Mutational analysis of an antibody Fv against a Prosthecochloris ferredoxin-like domain

The target was a DAHP synthase ferredoxin-like domain-containing protein from Prosthecochloris, of which the sequence used may be one domain. The site consisted mainly of β-strands, with an adjoining loop and a lysine on a helix. All structures and binding effects described here came from computation rather than experiment.

Target sequence: MGLENFIVQVNNRCSRQEFASIIDNVRKAGGEIVAQLPDQSTLIITIESSLKKQIEAMPLVELVGGIRIQPKPLRRIQVRQRSTQ

Starting Fv: VH: EVQLVESGGGLVQPGRSLRLSCTASGFTVGDRLMSWVRQAPGKGLEWVAEIKAKIYGGHTEYAESVKGRFTISRDDSKSIVYLQMNSLRTEDTALYYCTRIGQIDTEGYTIYLPYMDVWGKGTTVTVSS VL: DIQMTQSPSSVSASVGDRVTITCRASQSVSSYLNWYQQKPGKAPKLLIYAASALQSGVPSRFSGSGSGTDFTLTISSLQPEDFASYFCQQGYSTPYTFGGGTKVEME

The two are predicted to dock like this:
Amino acid sequence: MGLENFIVQVNNRCSRQEFASIIDNVRKAGGEIVAQLPDQSTLIITIESSLKKQIEAMPLVELVGGIRIQPKPLRRIQVRQRSTQ
Amino acid sequence: EVQLVESGGGLVQPGRSLRLSCTASGFTVGDRLMSWVRQAPGKGLEWVAEIKAKIYGGHTEYAESVKGRFTISRDDSKSIVYLQMNSLRTEDTALYYCTRIGQIDTEGYTIYLPYMDVWGKGTTVTVSS
Amino acid sequence: DIQMTQSPSSVSASVGDRVTITCRASQSVSSYLNWYQQKPGKAPKLLIYAASALQSGVPSRFSGSGSGTDFTLTISSLQPEDFASYFCQQGYSTPYTFGGGTKVEME
Repeated sequence: MGLENFIVQVNNRCSRQEFASIIDNVRKAGGEIVAQLPDQSTLIITIESSLKKQIEAMPLVELVGGIRIQPKPLRRIQVRQRSTQ
Repeated sequence: EVQLVESGGGLVQPGRSLRLSCTASGFTVGDRLMSWVRQAPGKGLEWVAEIKAKIYGGHTEYAESVKGRFTISRDDSKSIVYLQMNSLRTEDTALYYCTRIGQIDTEGYTIYLPYMDVWGKGTTVTVSS
Repeated sequence: DIQMTQSPSSVSASVGDRVTITCRASQSVSSYLNWYQQKPGKAPKLLIYAASALQSGVPSRFSGSGSGTDFTLTISSLQPEDFASYFCQQGYSTPYTFGGGTKVEME
């Protein structure tokens, strides 16, 4: 038991308001939205693993599956060899 | 189209070395987690080694059965992943697959879908006297 | 290492049959469980990831369920192209490990 990362896929006919409601309910359950993918039907969340079934039971949620995430390194100013051409 | 093509397999004697190559096309190999998986004749699948994307330092990990004998590496300019196999044993006899681990990229995160989403056709290594 | 025990090792079945394959992990793998199909002479092909997510292009007759240690792959109505071997794989931690496989063959 503990925090785990999940991919959440919702019905692709889900309205923007319905999708926003799903996000809200994830947050109310104590979850964090890690990412919302451009397809407007997929979320990456972090939540207590014991609450996975609660997310699965939400209307329009079709899938909740385990994933791993890794933070990307901070962007750094790169010192580039100059081209004068 | 994404493809992986393995080469370099063959028949070798125990104690010898062999280098496998995996040529990747359709994606940037340095941006992905790459691995080798082997399948002994008539047997199941065994994960062998992995190499992380360049932004994560290219760190490697190995199955205990090959640690110290096998080395995974990558040449990003040629889009090739290698498996150097030293001190080969008869139990290393298998069909060797190059694989790519599934991922989704976001602005701040790499999200791993910890499955092999692309497989090559494999290259056969036979270790026998 | 996490051992994956897959059963049955083989199934004789006919087109139209419902086929169920199980996979048990020696310790919890949460939902990090994948299913692959492998036809003779071919590389494995991903069917299901994250225990129950269908990979793109996979027919809906395939379904997966389970979490923790016990997982199931179901083919609701077997088709001729489904005669193959099936493998589970845990993606929870390295070394990633595979079940021993289930061969689904024509009766």

The prefixes H: and L: mark heavy- and light-chain residues, and unprefixed residues belong to the target. Numbering is sequential along each chain. In the starting model, CDR-H3 paired with the backbone of Arg68, Gln70 and Lys72, CDR-H2 lay against Pro73, and the light chain covered Leu63 to Arg68. Each variant was built on and compared with the incumbent, the best design up to that point.

Swapping in L:Ser31→Asp gave a stronger predicted binder. The CDR-L1 serine had hydrogen-bonded to Lys52, whereas the aspartate packed against it and formed a salt bridge. A short acidic side chain apparently suited this lysine, and the mutation was carried forward.

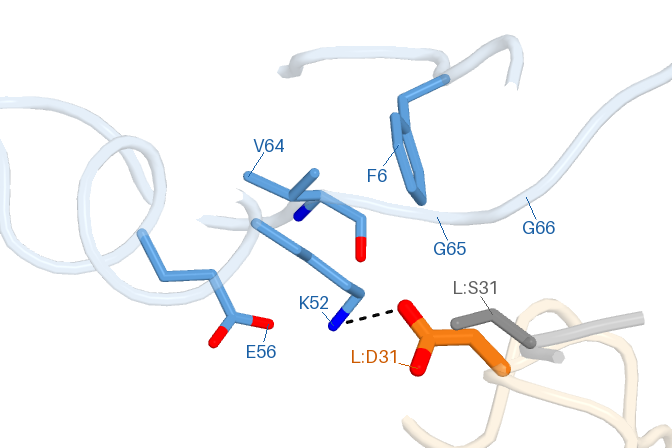
L:Ser31→Asp near Lys52, with the old side chain gray, the new one orange and target residues blue. Each close-up shows one of several predicted models, with close polar atoms joined by dashes; some don't hold up in repeat predictions, and the text doesn't count them.

L:Tyr92→Asn, placed in the incumbent, appeared unfavorable to predicted binding. The CDR-L3 tyrosine had no steady contact in that design, while the asparagine hydrogen-bonded through its backbone to Arg68. Elsewhere, L:Ser30 lost its bond to Glu4 and H:Ile104 gained contact with Leu37. These mixed changes offered no clear explanation, and the tyrosine was retained.

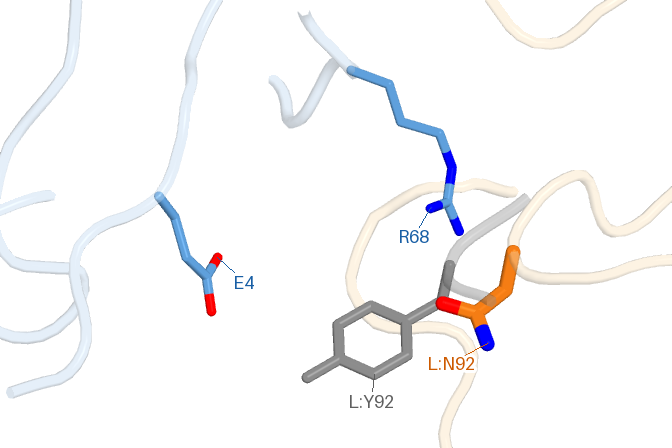
L:Tyr92→Asn with Glu4 and Arg68.

With H:Tyr56→Phe/H:Ile111→Leu/L:Tyr92→Phe, the Fv was predicted to grip the target far less well. H:Tyr56 in CDR-H2 had hydrogen-bonded to the Gln70 backbone, and H:Ile111 in CDR-H3 had nestled among Ile44, Ile67 and Ile69. The variant could not be placed reliably on the target and was discarded. Losing the H:Tyr56 hydroxyl or the isoleucine's shape may have mattered, but neither change was isolated.

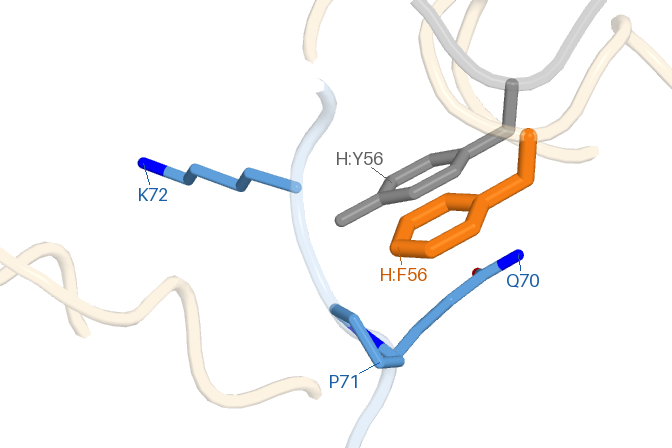
H:Tyr56→Phe, overlaid on the incumbent's pose, with Gln70, Pro71 and Lys72.

For H:Lys52→Asn/H:Glu107→Asp/H:Thr110→Ile, the computed consequence for complex formation was a large loss. H:Lys52 and H:Glu107 had only grazed Gln70 and Lys72, respectively, and H:Thr110 had paired with Gln70 through backbone atoms. Those contacts did not explain why the variant lacked a well-defined binding mode, and it was set aside.

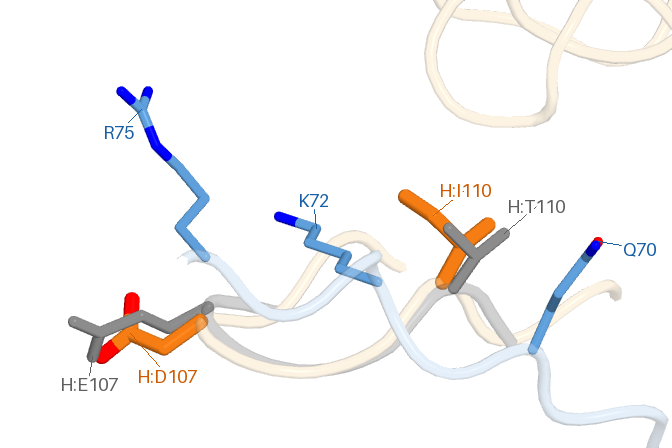
H:Glu107→Asp/H:Thr110→Ile with Gln70, Lys72 and Arg75.

Introducing H:Gly108→Ile left predicted binding about the same. This CDR-H3 position kept its main-chain hydrogen bond with Lys72, which requires no particular side chain, although H:Thr106 lost contact with Ala35 and H:Ile111 with Ile69. The incumbent kept its glycine.

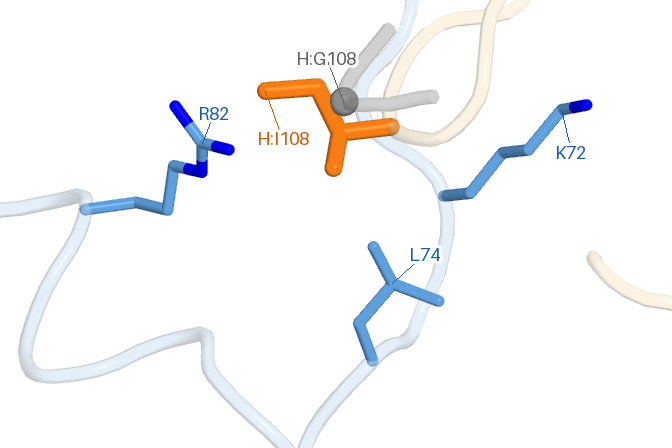
H:Gly108→Ile with Lys72, Leu74 and Arg82.

H:Lys52→Glu seemed detrimental to modelled binding. Both side chains merely brushed Gln70, so local contacts did not account for the cost of this CDR-H2 charge reversal. Farther away, L:Ser30 lost its bond to Glu4, L:Tyr32 stopped packing against Ile67, and L:Ala50 shifted from Gly65 to Leu63. The lysine stayed.

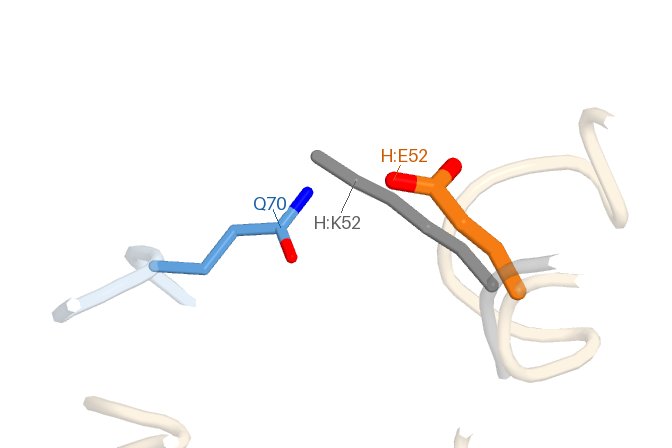
H:Lys52→Glu beside Gln70.

With H:Glu50→Trp/H:Thr106→Tyr/H:Tyr112→Asp, the predicted hold on the target was much weaker. H:Glu50 had made no steady contact, but H:Thr106 had rested on Ala35 and Leu37, and H:Tyr112 had paired with the Arg68 backbone while packing against and hydrogen-bonding to Gln70. No dependable model of the complex emerged, and the variant was dropped. Added bulk and the loss of the H:Tyr112 ring were both plausible causes.

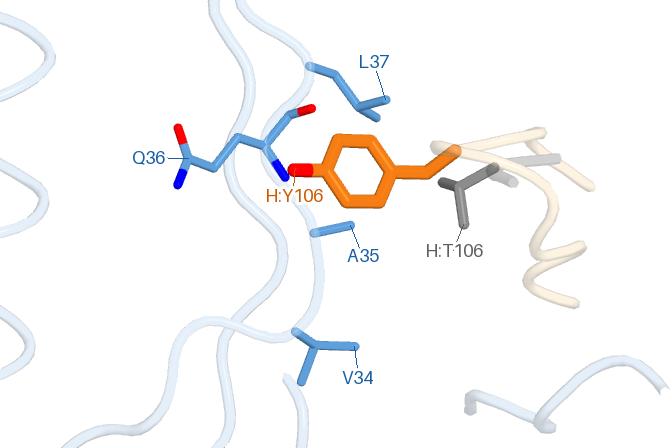
H:Thr106→Tyr, overlaid on the incumbent's pose, with Val34, Ala35 and Leu37.

H:Tyr109→Arg brought a large loss in computed binding. The CDR-H3 tyrosine had covered Val34, Ile69 and Pro71, whereas the arginine variant found no convincing position on the target. This nonpolar patch probably suited an aromatic ring better than a flexible, charged side chain. The tyrosine was kept.

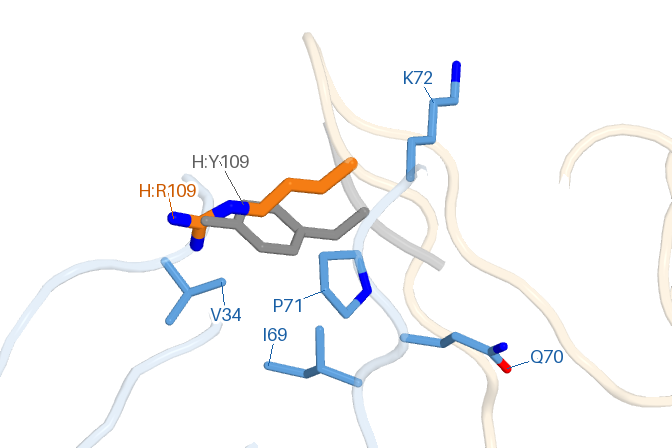
H:Tyr109→Arg with Val34, Ile69 and Pro71.

Swapping in L:Asp31→Glu produced a far weaker predicted binder. The glutamate preserved the Lys52 salt bridge and even added a hydrogen bond to the Gly66 backbone, while H:Ile55 lost contact with Pro73. The contacts did not explain so large a penalty, although the extra methylene may have strained the fit. Charge alone seemed insufficient, and the aspartate remained.

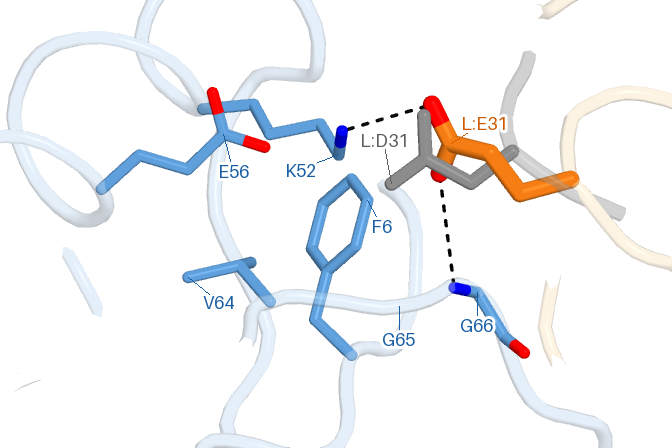
L:Asp31→Glu with Lys52, Gly65 and Gly66.

L:Ala53→Gly appeared highly favorable to predicted binding. The CDR-L2 alanine had leaned on Leu63, which the glycine scarcely reached. However, L:Asp31 now touched Gly65 and hydrogen-bonded to the Gly66 backbone, and H:Leu113 met Ile7, while L:Ser30 and L:Ala50 released Glu4 and Gly65. Removing the methyl group may have let the Fv settle more comfortably against the strand. This variant became the incumbent.

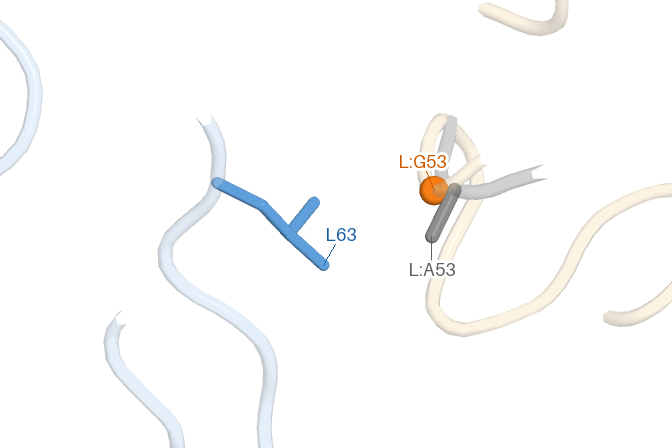
L:Ala53→Gly beside Leu63.

With L:Tyr49→Arg, the Fv was expected to grip the target about as well as before. At this framework position, arginine reproduced the tyrosine's hydrogen bond to Gln9 and its packing against Leu63, suggesting that either long, polar-tipped side chain could serve. H:Leu113 drew away from Ile7 and Ile67. The incumbent was unchanged.

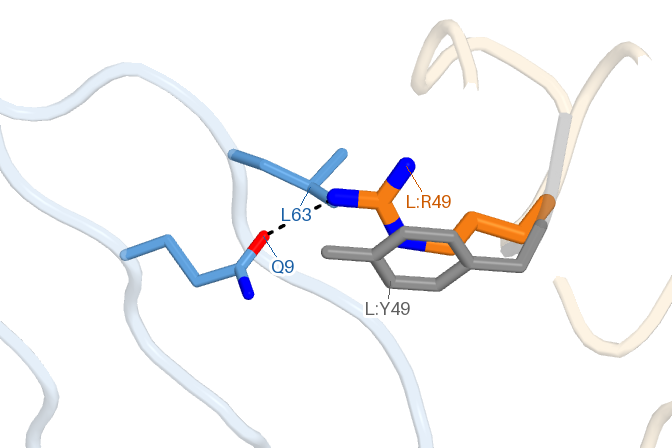
L:Tyr49→Arg with Gln9 and Leu63.

For the reversion L:Asp31→Ser, the modelled effect on complex formation was a loss. Serine kept the bond to the Gly66 backbone but gave up the Lys52 salt bridge and the Gly65 contact. Contacts regained elsewhere with Leu37, Glu4 and Gly65 apparently did not compensate. This supported a role for the ion pair, and the aspartate was retained.

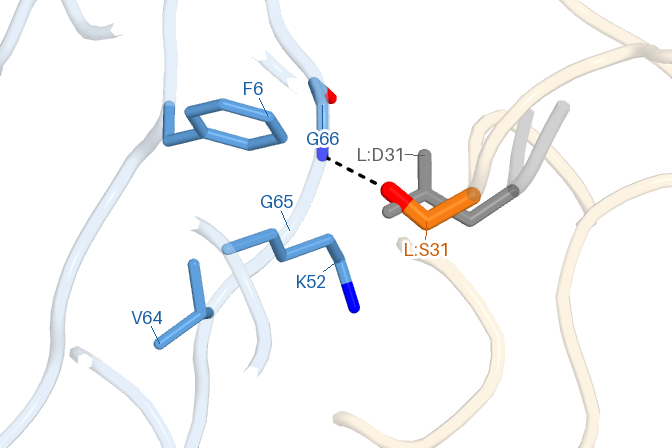
L:Asp31→Ser with Lys52, Gly65 and Gly66.

Introducing H:Pro114→Met/L:Tyr32→Leu/L:Tyr49→Arg yielded a stronger predicted binder. The CDR-H3 methionine lay against Arg68, where the proline had made no lasting contact. The CDR-L1 leucine still touched Gly66 but lacked the tyrosine's contacts with Ile67 and Arg68, and L:Arg49 again engaged Gln9 and Leu63. Elsewhere, H:Lys52 bonded to Gln70 and H:Thr106 reached Leu37, while H:Leu113 loosened. Because the arginine alone had been neutral, the gain probably involved one or both of the other mutations. All three were carried forward.

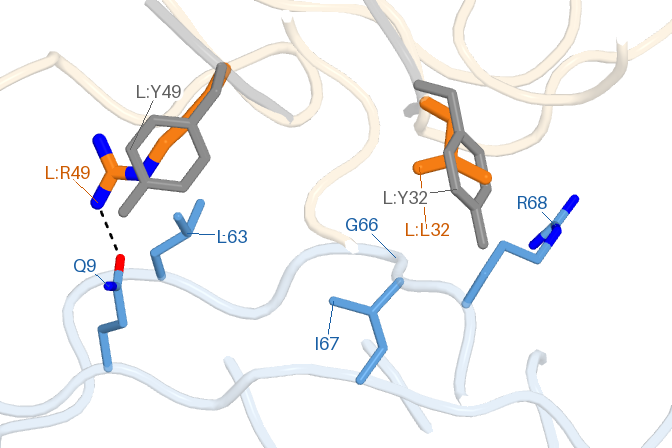
L:Tyr32→Leu/L:Tyr49→Arg with Gln9, Leu63, Gly66 and Arg68.

H:Tyr112→Arg/H:Leu113→Thr/L:Asp31→Phe seemed strongly unfavorable to computed binding. H:Leu113 had been only marginally engaged, but H:Tyr112 had lain across Arg68 and Gln70, and L:Asp31 had paired with Lys52. The variant's placement was too uncertain to assign contacts, and it was rejected. Positive charge beside Arg68 and removal of the salt bridge could each have contributed.

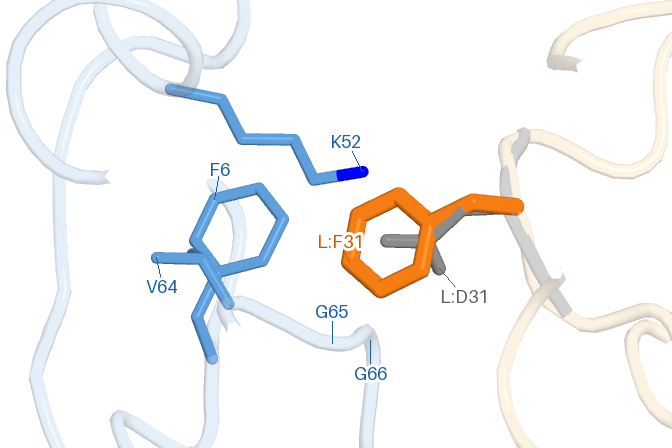
L:Asp31→Phe, overlaid on the incumbent's pose, with Phe6, Lys52 and Gly66.

With H:Tyr56→Leu/H:Tyr109→Trp/L:Ser52→Gly, the modelled grip was far poorer. H:Tyr56 had spanned Gln70 to Pro73 and bonded to the backbone there, H:Tyr109 had occupied its nonpolar patch, and L:Ser52 had only skimmed Leu63. Leucine lacks a hydroxyl and tryptophan may have been too large, but with no reliable structure for the variant, the cause remained open. The incumbent stood.

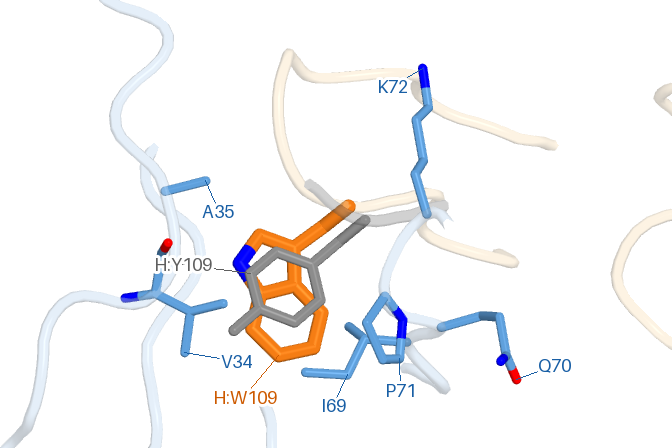
H:Tyr109→Trp with Val34, Ile69 and Pro71.

The predicted consequence of H:Ile111→Met was a large loss of binding. Methionine still contacted Ile44, Ile67 and Ile69, but H:Thr106 left Ala35 and Leu37, and H:Lys52 lost its bond to Gln70. The longer, unbranched side chain may have altered how CDR-H3 sat, implying that shape mattered as well as hydrophobicity. The isoleucine was kept.

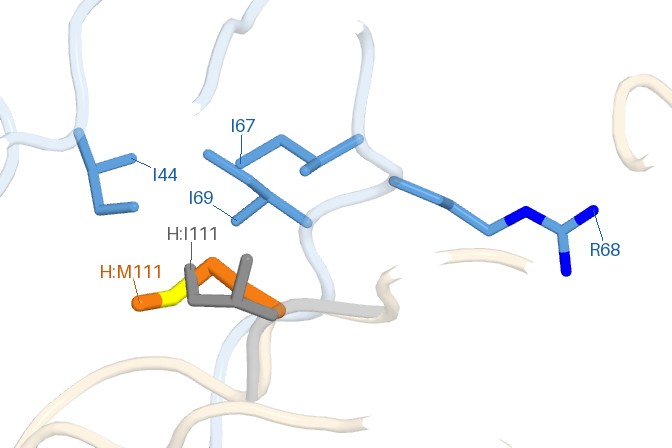
H:Ile111→Met with Ile44, Ile67 and Ile69.

The best design overall carried H:Pro114→Met/L:Ser31→Asp/L:Tyr32→Leu/L:Tyr49→Arg/L:Ala53→Gly. It was predicted to bind far better than the starting Fv, with a confidently modelled interface.

Final Fv: VH: EVQLVESGGGLVQPGRSLRLSCTASGFTVGDRLMSWVRQAPGKGLEWVAEIKAKIYGGHTEYAESVKGRFTISRDDSKSIVYLQMNSLRTEDTALYYCTRIGQIDTEGYTIYLMYMDVWGKGTTVTVSS VL: DIQMTQSPSSVSASVGDRVTITCRASQSVSDLLNWYQQKPGKAPKLLIRAASGLQSGVPSRFSGSGSGTDFTLTISSLQPEDFASYFCQQGYSTPYTFGGGTKVEME

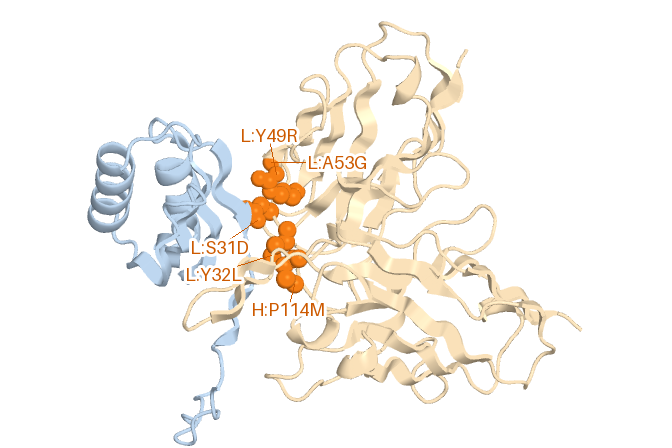
The final complex, with the target pale blue, the Fv pale orange and side chains that differ from the start as orange spheres.

Taken together, the predictions favored a CDR-H3 that paired with the backbone of Arg68, Gln70 and Lys72, placing isoleucine at H:111 among Ile44, Ile67 and Ile69 and tyrosine at H:109 over Val34, Ile69 and Pro71. Tyrosines at H:56 and H:112 also seemed worth keeping around Gln70, although they were replaced only in combinations. On the light chain, the models preferred aspartate at L:31 opposite Lys52 and glycine over alanine at L:53 beside Leu63, and accepted tyrosine or arginine at L:49. Methionine at H:114 and leucine at L:32 were supported only as a set with L:Arg49. The predictions argued against arginine at H:109, glutamate at H:52, asparagine at L:92 and serine at L:31, and against even the conservative substitutions of methionine at H:111 and glutamate at L:31.